Student: The target is an MmcQ/YjbR family DNA-binding protein from Actinomycetes.

Target sequence: MATWDDVRRIALGLPDVAETRPGEWRAPRGLVVWERPLRKADLEFLGDDAPTGPILGARTPDVETQQALVTEEPEVFFVTPHFHGYPGVLVLLDAIDADRLEELVVEAWSTRVPAKVAGPVVAERARLARERADRGP

Starting binder: MSRRRRRRAYRNFLRRLFRFPDRLLPDSDPERLARFRARARRAAREHAGDPAAFFRELDELIAQFPEEQEQGVLRFLVDRYRRRAA

Structure prediction before any mutation:
């Protein structure tokens, strides 16, 4: 289970990310992740199945990635008609763990900065994660 | 986790294997990346039912890339799949 503190920590720990408005985290090329409570039309679409916990919007590299996330992990990811054709996905914060949230946010951020900025950071994050997993005495 | 869910995770990994490195490693040798992609697919078939052997082979293939950044970007991709396959 992830929290808004996890979102804030992960997003603001990435180069060139700022909280430009409350609940919106942007990089130079645009929106990375944002608070996205369900709107009236979303609630009408979802009906009694509408989730009640905190919801994060996250940029995806493309619509194919959005569709893959929803299909592969429908307990974590969903969309409403507002997101049709938009490379972004809705995330149930109560259902995603912090490590998976980091992967999602880093990938979202990597779409909003030049490759020369994204590549080294992605590589460093992988190295640190591997070092934590491999750390022995 | 169901067999169908695991198969979808694998297909998503393969799709990202083509898109993610092209986006983040624009200066990498395209022939080396093509060989990595082909051998990763072969390794998945050869190590079906043995995730440890599969990921060990992927780690060995990644280590053959000359640049640390290349290795790190590919590890980011593989580690995401490793977590989902666990």
């Amino acid at each position: 289970m992830a929290t808004w503190d996890d979102v804030r920590r992960i997003a603001l720990g990435l180069p060139d990310v700022a909280e430009t408005r409350p609940g919106e985290w942007r990089a130079p090329r645009g929106l990375v992740v944002w608070e996205r409570p369900l709107r009236k039309a979303d609630l009408e679409f979802l009906g009694d199945d509408a989730p009640t916990g905190p919801i994060l919007g996250a940029r995806t590299p493309d619509v194919e990635t959005q569709q893959a996330l929803v299909t592969e992990e429908p307990e974590v990811f969903f969309v409403t008609p507002h997101f049709h054709g938009y490379p972004g996905v809705l995330v149930l914060l109560d259902a995603i763990d912090a490590d998976r949230l980091e992967e999602l946010v880093v990938e979202a951020w990597s779409t909003r900065v030049p490759a020369k900025v994204a590549g080294p950071v992605v590589a460093e994050r992988a190295r640190l994660a591997r070092e934590r997993a491999d750390r022995g005495p | 986790m169901s067999r169908r869910r695991r198969r979808r995770a694998y297909r998503n990994f393969l799709r990202r294997l083509f898109r993610f490195p092209d986006r983040l490693l624009p200066d990498s040798d395209p022939e080396r990346l093509a060989r990595f992609r082909a051998r990763a697919r072969r390794a998945a078939r050869e190590h079906a039912g043995d995730p440890a052997a599969f990921f060990r082979e992927l780690d060995e293939l990644i280590a053959q890339f000359p640049e640390e950044q290349e290795q790190g970007v590919l590890r980011f991709l593989v580690d995401r799949y490793r977590r989902r396959a666990a």

Tutor: Every structure and effect here is computed, and none has been confirmed by experiment.

Student: What does A to S at binder position 9 do?

Tutor: Predicted affinity rises sharply. A9 only grazes target E72, whereas S9 hydrogen-bonds to it, so the added hydroxyl probably gives that carboxylate a useful partner. This becomes the working design.

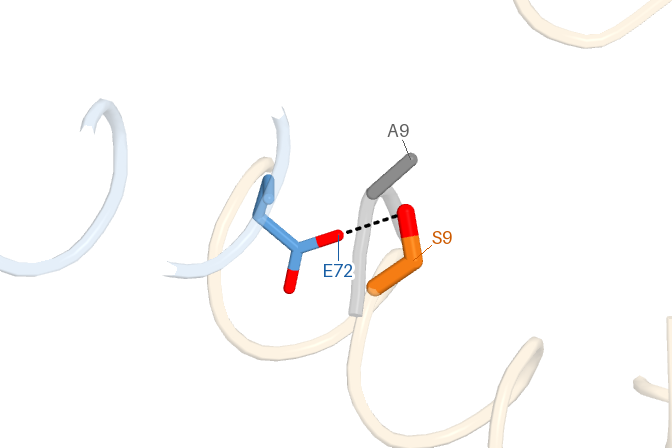
A to S at position 9 beside target E72, with the old side chain gray, the new one orange and target residues blue. Only one of the repeated predictions is pictured each time, with dashes for its possible hydrogen bonds; some don't hold up in repeat predictions, and the text doesn't count them.

Student: And R to V at position 8?

Tutor: It is expected to hurt badly. R8 only brushes target T71 and E72, and V8 has no stable contact. Binder R15 and R16 also lose salt bridges, to target E64 and E103. Removing positive charge near an acidic surface may matter, though R8's faint contacts hardly explain so large a drop.

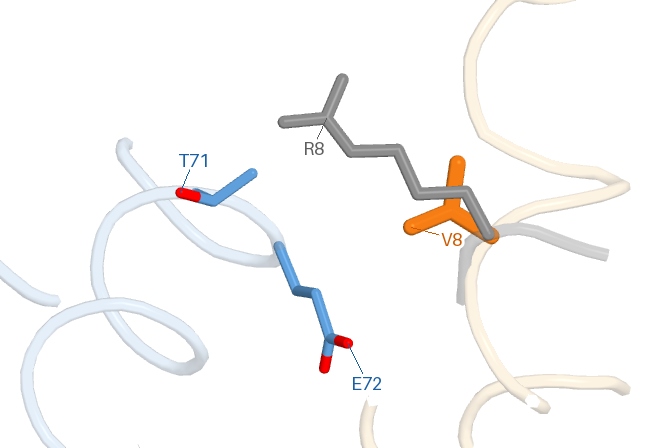
R to V at position 8, with target T71 and E72.

Student: What about S to R at position 9 with N to A at position 12?

Tutor: The pair is predicted to be very damaging. Both original residues hydrogen-bond to target E72, and without them the binder has no reliable placement. Losing those bonds is a plausible cause, but neither substitution can be singled out.

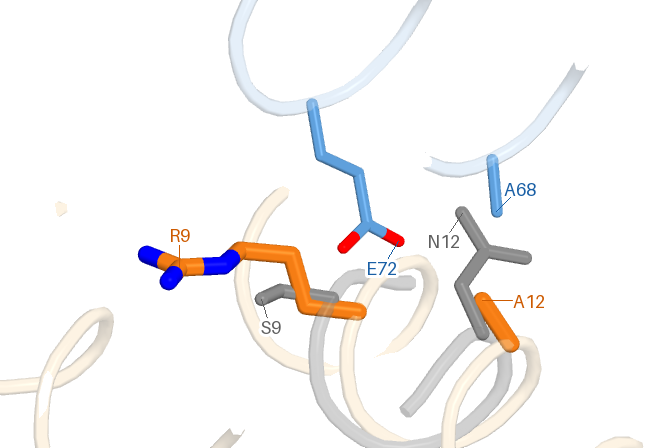
S to R at position 9 and N to A at position 12, with target A68 and E72.

Student: Q to E at position 69, plus R to S at position 80?

Tutor: Together they are expected to help. E69 rests against target G119 and P120, as Q69 does. R80 forms salt bridges with target D99 and E102 but lies near the positive R132; the smaller S80 instead hydrogen-bonds to target E103, and binder R83 gains a salt bridge there. That rearrangement may be the benefit, although the substitutions are not separated. Both enter the working design.

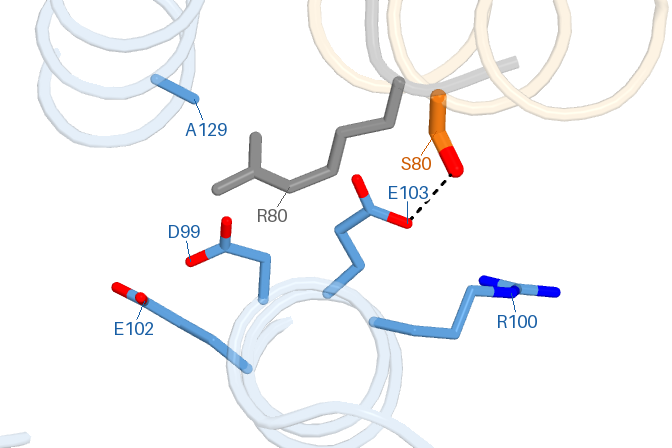
R to S at position 80, with target D99, R100, E102 and E103.

Student: How about R to L at position 11 and A to R at position 38?

Tutor: They are predicted to be tolerated, with essentially no change. Neither position holds a lasting contact with the target before or after. The working design stays as it is.

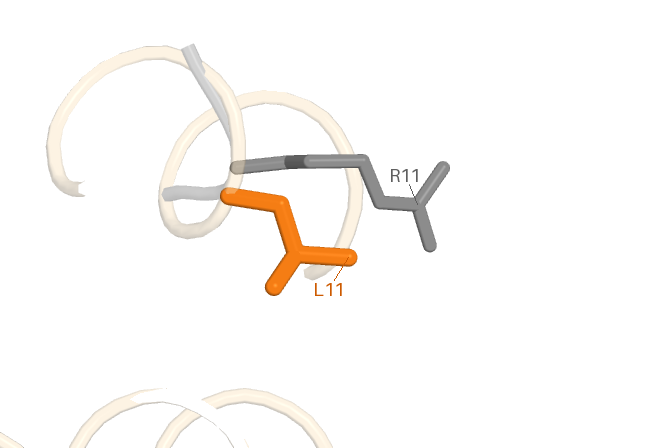
R to L at position 11, with no target residue near enough to draw.

Student: D to N at position 79?

Tutor: Predicted affinity falls steeply. D79 forms a salt bridge with target R130, which N79 scarcely reaches. The side chains are similar in shape, so the negative charge is probably what counts.

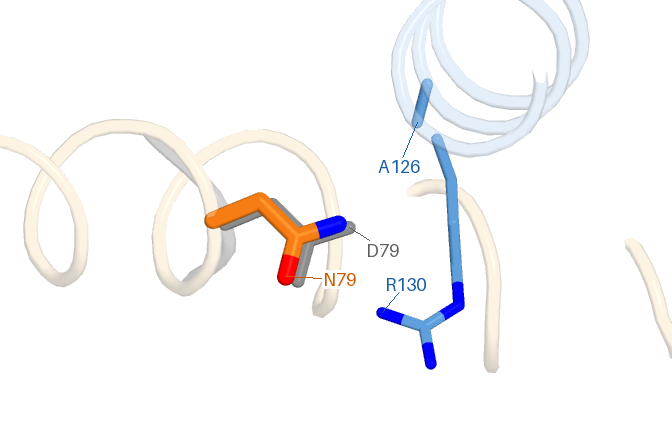
D to N at position 79, with target A126 and R130.

Student: What follows from R to S at position 19 and F to L at position 76?

Tutor: A large loss is predicted, and the binding arrangement becomes uncertain. R19 pairs with target D62 and E64, while F76 lies against target E103, V106, V122 and A126. Serine lacks the charge and leucine the broad ring, so either could be responsible.

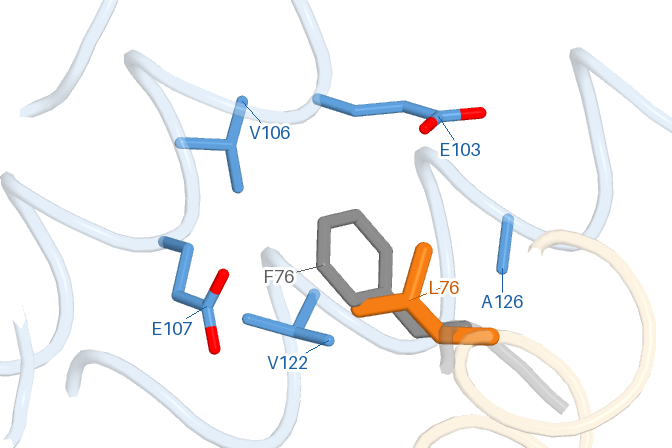
F to L at position 76, with target E103, V106, E107, V122 and A126.

Student: Take R to Q at position 42, Q to E at position 64 and Y to R at position 81.

Tutor: These are expected to hurt severely, leaving no trustworthy model of the complex. None of the original residues steadily touches the target, so contacts do not explain it. The binder's own fold might be disturbed.

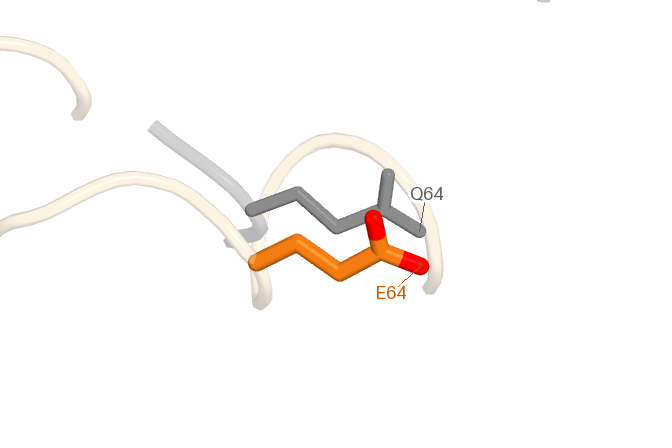
Q to E at position 64, overlaid on the working design's pose, with no target residue near enough to draw.

Student: R to L at position 8, R to Q at position 23 and R to E at position 75?

Tutor: Predicted affinity drops a long way, and no dependable pose emerges. R23 sits against target P61 and hydrogen-bonds to S110, including its backbone. R8 now has no regular contact, and R75 lies near the like-charged target R130. Any relief of that repulsion may be outweighed by losing R23's reach or so much positive charge.

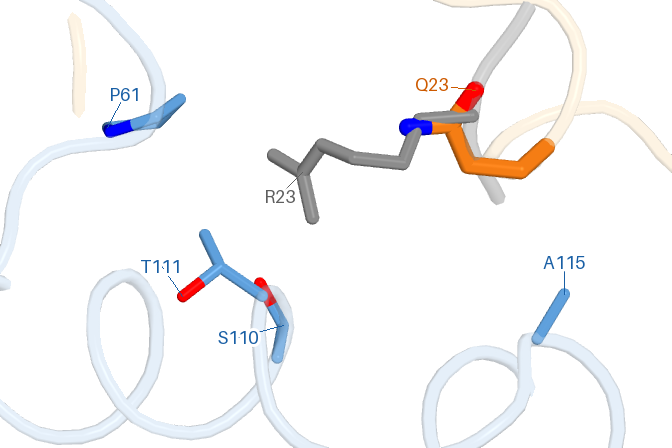
R to Q at position 23, overlaid on the working design's pose, with target P61, S110, T111 and A115.

Student: What if R to K at position 16 comes with R to K at position 84?

Tutor: That is predicted to be highly damaging. K16 keeps the salt bridge to target E107 but loses the packing against T65. At position 84, the salt bridge moves from target E73 to E72. Binder F20 and V73 also slip off target V122. With charge unchanged, arginine's shape seems to matter at one position or both.

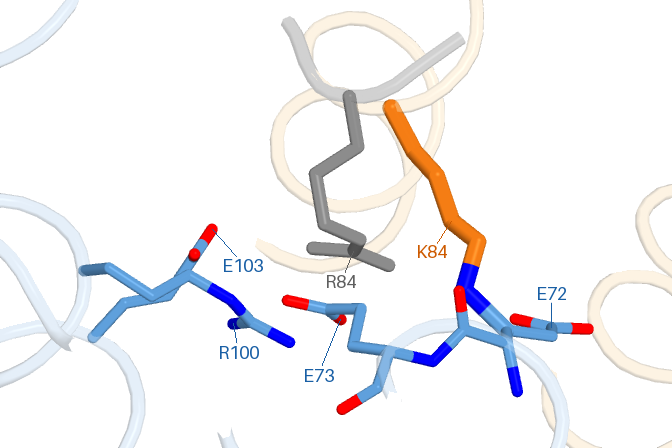
R to K at position 84, with target E72, E73, R100 and E103.

Student: And D to W at position 79?

Tutor: It is expected to hurt greatly. W79 lies against target A129 and A133 but gives up the salt bridge to R130. As with asparagine, the missing charge is the likely cause, and added hydrophobic contact does not compensate.

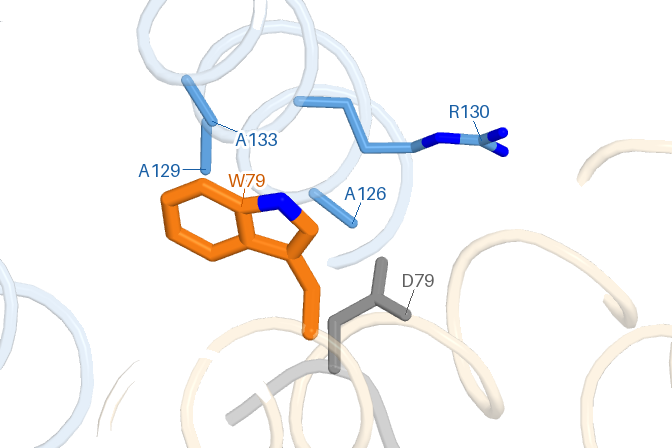
D to W at position 79, with target A126, A129, R130 and A133.

Student: R to N at position 19, along with S to D at position 80?

Tutor: Predicted affinity plunges, and the binder's placement is unclear. N19 cannot reproduce R19's salt bridges to target D62 and E64. D80 would put a negative charge beside target E103, where S80 makes a hydrogen bond. Both could suit these acidic patches poorly.

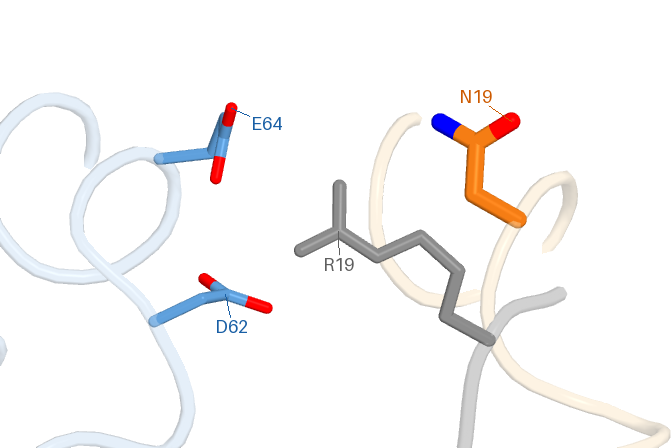
R to N at position 19, overlaid on the working design's pose, with target D62 and E64.

Student: What does R to Q at position 83 do?

Tutor: Predicted affinity falls. R83's salt bridge with target E103 gives way to a glancing contact, suggesting that a neutral polar group is not enough here.

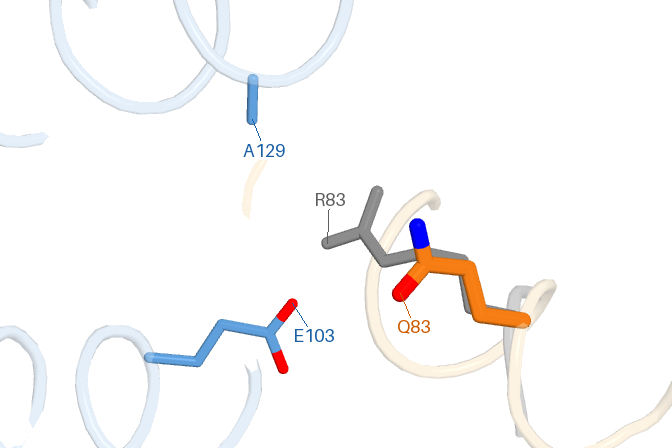
R to Q at position 83, with target E103 and A129.

Student: L to I at position 24, R to S at position 83 and R to P at position 84?

Tutor: The combination is predicted to be severely damaging, with no convincing pose. L24 nestles against target S110 and V122, while R83 and R84 pair with target E103 and E73. Both charges go, and proline may disrupt the helix, so the effect of isoleucine cannot be judged.

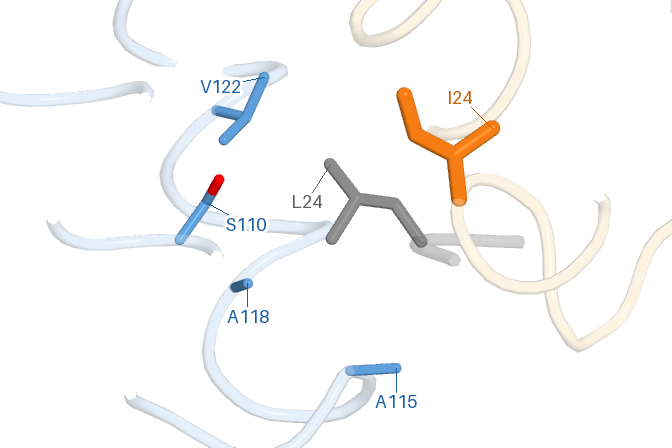
L to I at position 24, overlaid on the working design's pose, with target S110, A115, A118 and V122.

Student: How do R to A at position 16 and E to N at position 69 fare?

Tutor: They are expected to hurt substantially. A16 loses R16's packing on target T65 and salt bridge with E107. The shorter N69 still meets target P120 but no longer G119. Both may simply reach too little of the target.

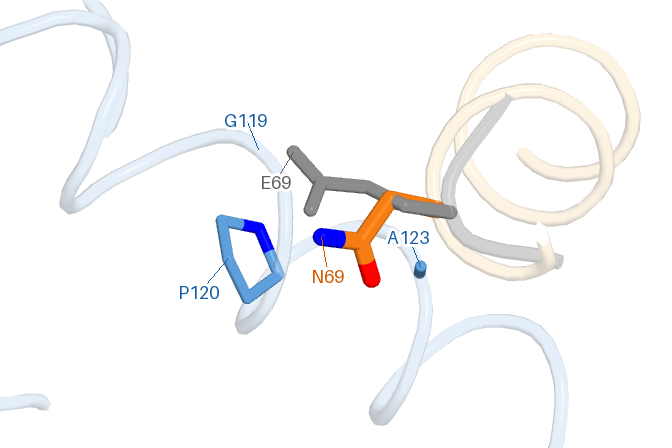
E to N at position 69, with target G119, P120 and A123.

Student: N to R at position 12, E to L at position 69 and A to L at position 86?

Tutor: This variant is predicted to be advantageous. N12 by now only skims target E72, whereas R12 forms a salt bridge with it and lies along target A68 and T71. L69 covers target G119 and P120 as E69 does, but with a nonpolar side chain that plausibly suits them better. Position 86 makes no stable contact either way. The credit cannot be divided, and all three join the working design.

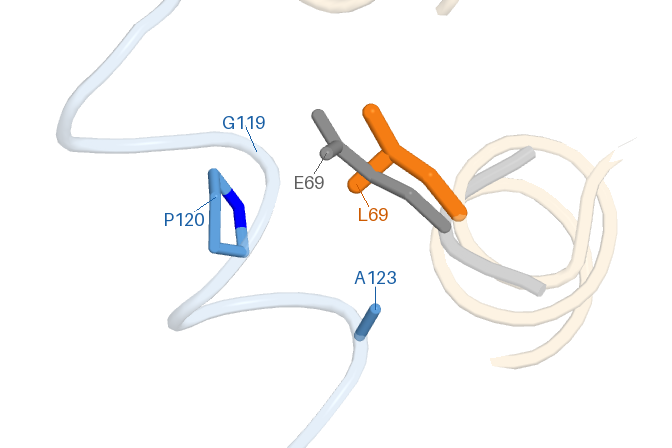
E to L at position 69, with target G119, P120 and A123.

Student: R to M at position 12, L to F at position 69 and V to A at position 73?

Tutor: Predicted affinity falls heavily, and the pose is no longer credible. Methionine cannot make R12's salt bridge to target E72. L69 and V73 both rest on target G119, so resizing them might also spoil that fit.

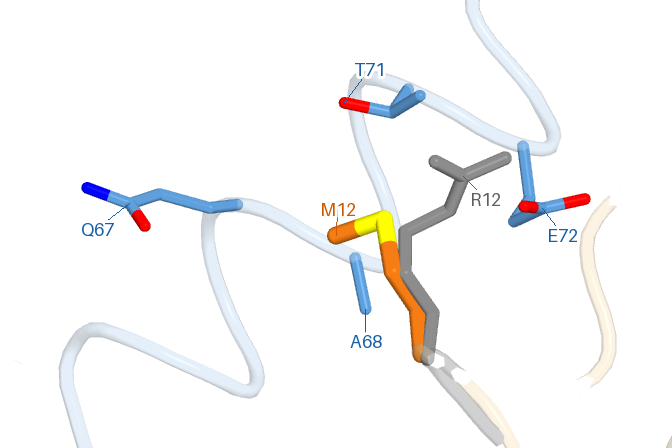
R to M at position 12, with target Q67, A68, T71 and E72.

Student: D to E at position 27, E to T at position 67 and A to V at position 85?

Tutor: They are expected to hurt. None consistently contacts the target before or after. Elsewhere, binder R12, R16 and F20 lose packing on target T71, T65 and V122, while binder R5 and R8 gain contacts. The effect appears indirect, and its cause is unclear.

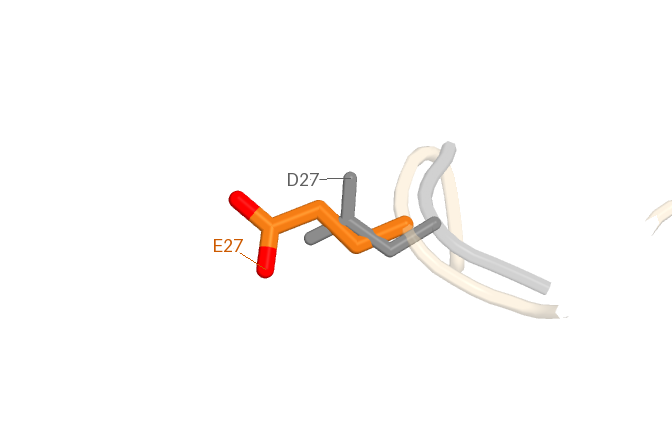
D to E at position 27, with no target residue near enough to draw.

Student: R to Y at position 19, F to L at position 20 and L to A at position 24?

Tutor: These are predicted to be strongly damaging, and the binder finds no reliable position. The charge facing target D62 and E64 disappears, and both side chains resting on target V122 shrink. Any of these losses could contribute.

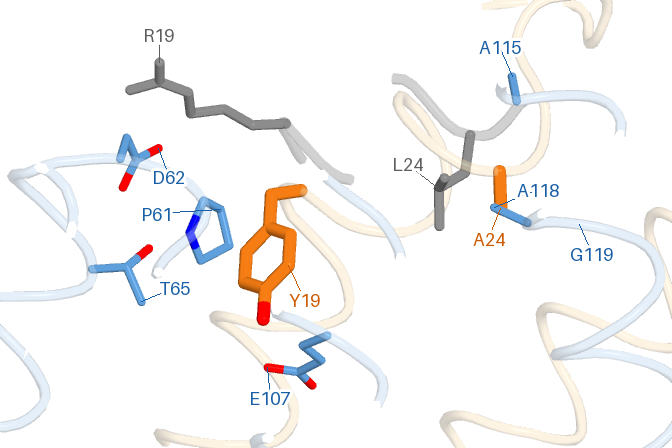
R to Y at position 19 and L to A at position 24, overlaid on the working design's pose, with target residues including D62, T65, A115 and A118.

Student: Which design is best overall?

Tutor: The working design carrying S9, R12, L69, S80 and L86. Its predicted affinity is far above that of the start, and its interface is modelled with confidence.

Final binder: MSRRRRRRSYRRFLRRLFRFPDRLLPDSDPERLARFRARARRAAREHAGDPAAFFRELDELIAQFPEELEQGVLRFLVDSYRRRAL

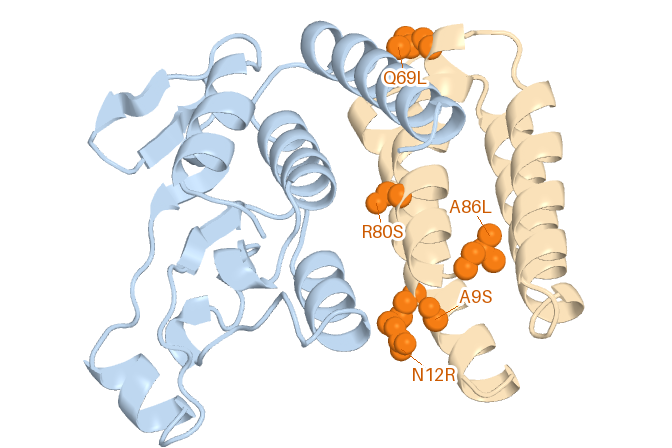
The final complex, with the target pale blue, the binder pale orange and side chains that differ from the start as orange spheres.

Student: So what does this target want from a binder?

Tutor: The predictions favor two helices that match its acidic surface while covering a small nonpolar patch. Single substitutions give the clearest evidence: a hydroxyl at binder position 9 for target E72, a negative charge at 79 for target R130, and arginine at 83 for target E103. They also favor arginine over valine at 8, despite its lack of steady contact.

Combined substitutions suggest, less firmly, arginines at binder positions 12, 16, 19, 23 and 84, facing target E72, E107, D62 and E64, S110, and E73 respectively, with a small neutral hydrogen-bond donor at 80. Hydrophobic binder residues F20, L24 and F76 gather around target V122, while L69 and V73 cover the G119 and P120 patch.

The predictions argue against neutralizing those salt bridges, placing an acid beside target E103, shrinking the hydrophobic side chains, or assuming that lysine can replace arginine. Even positions away from the interface call for care.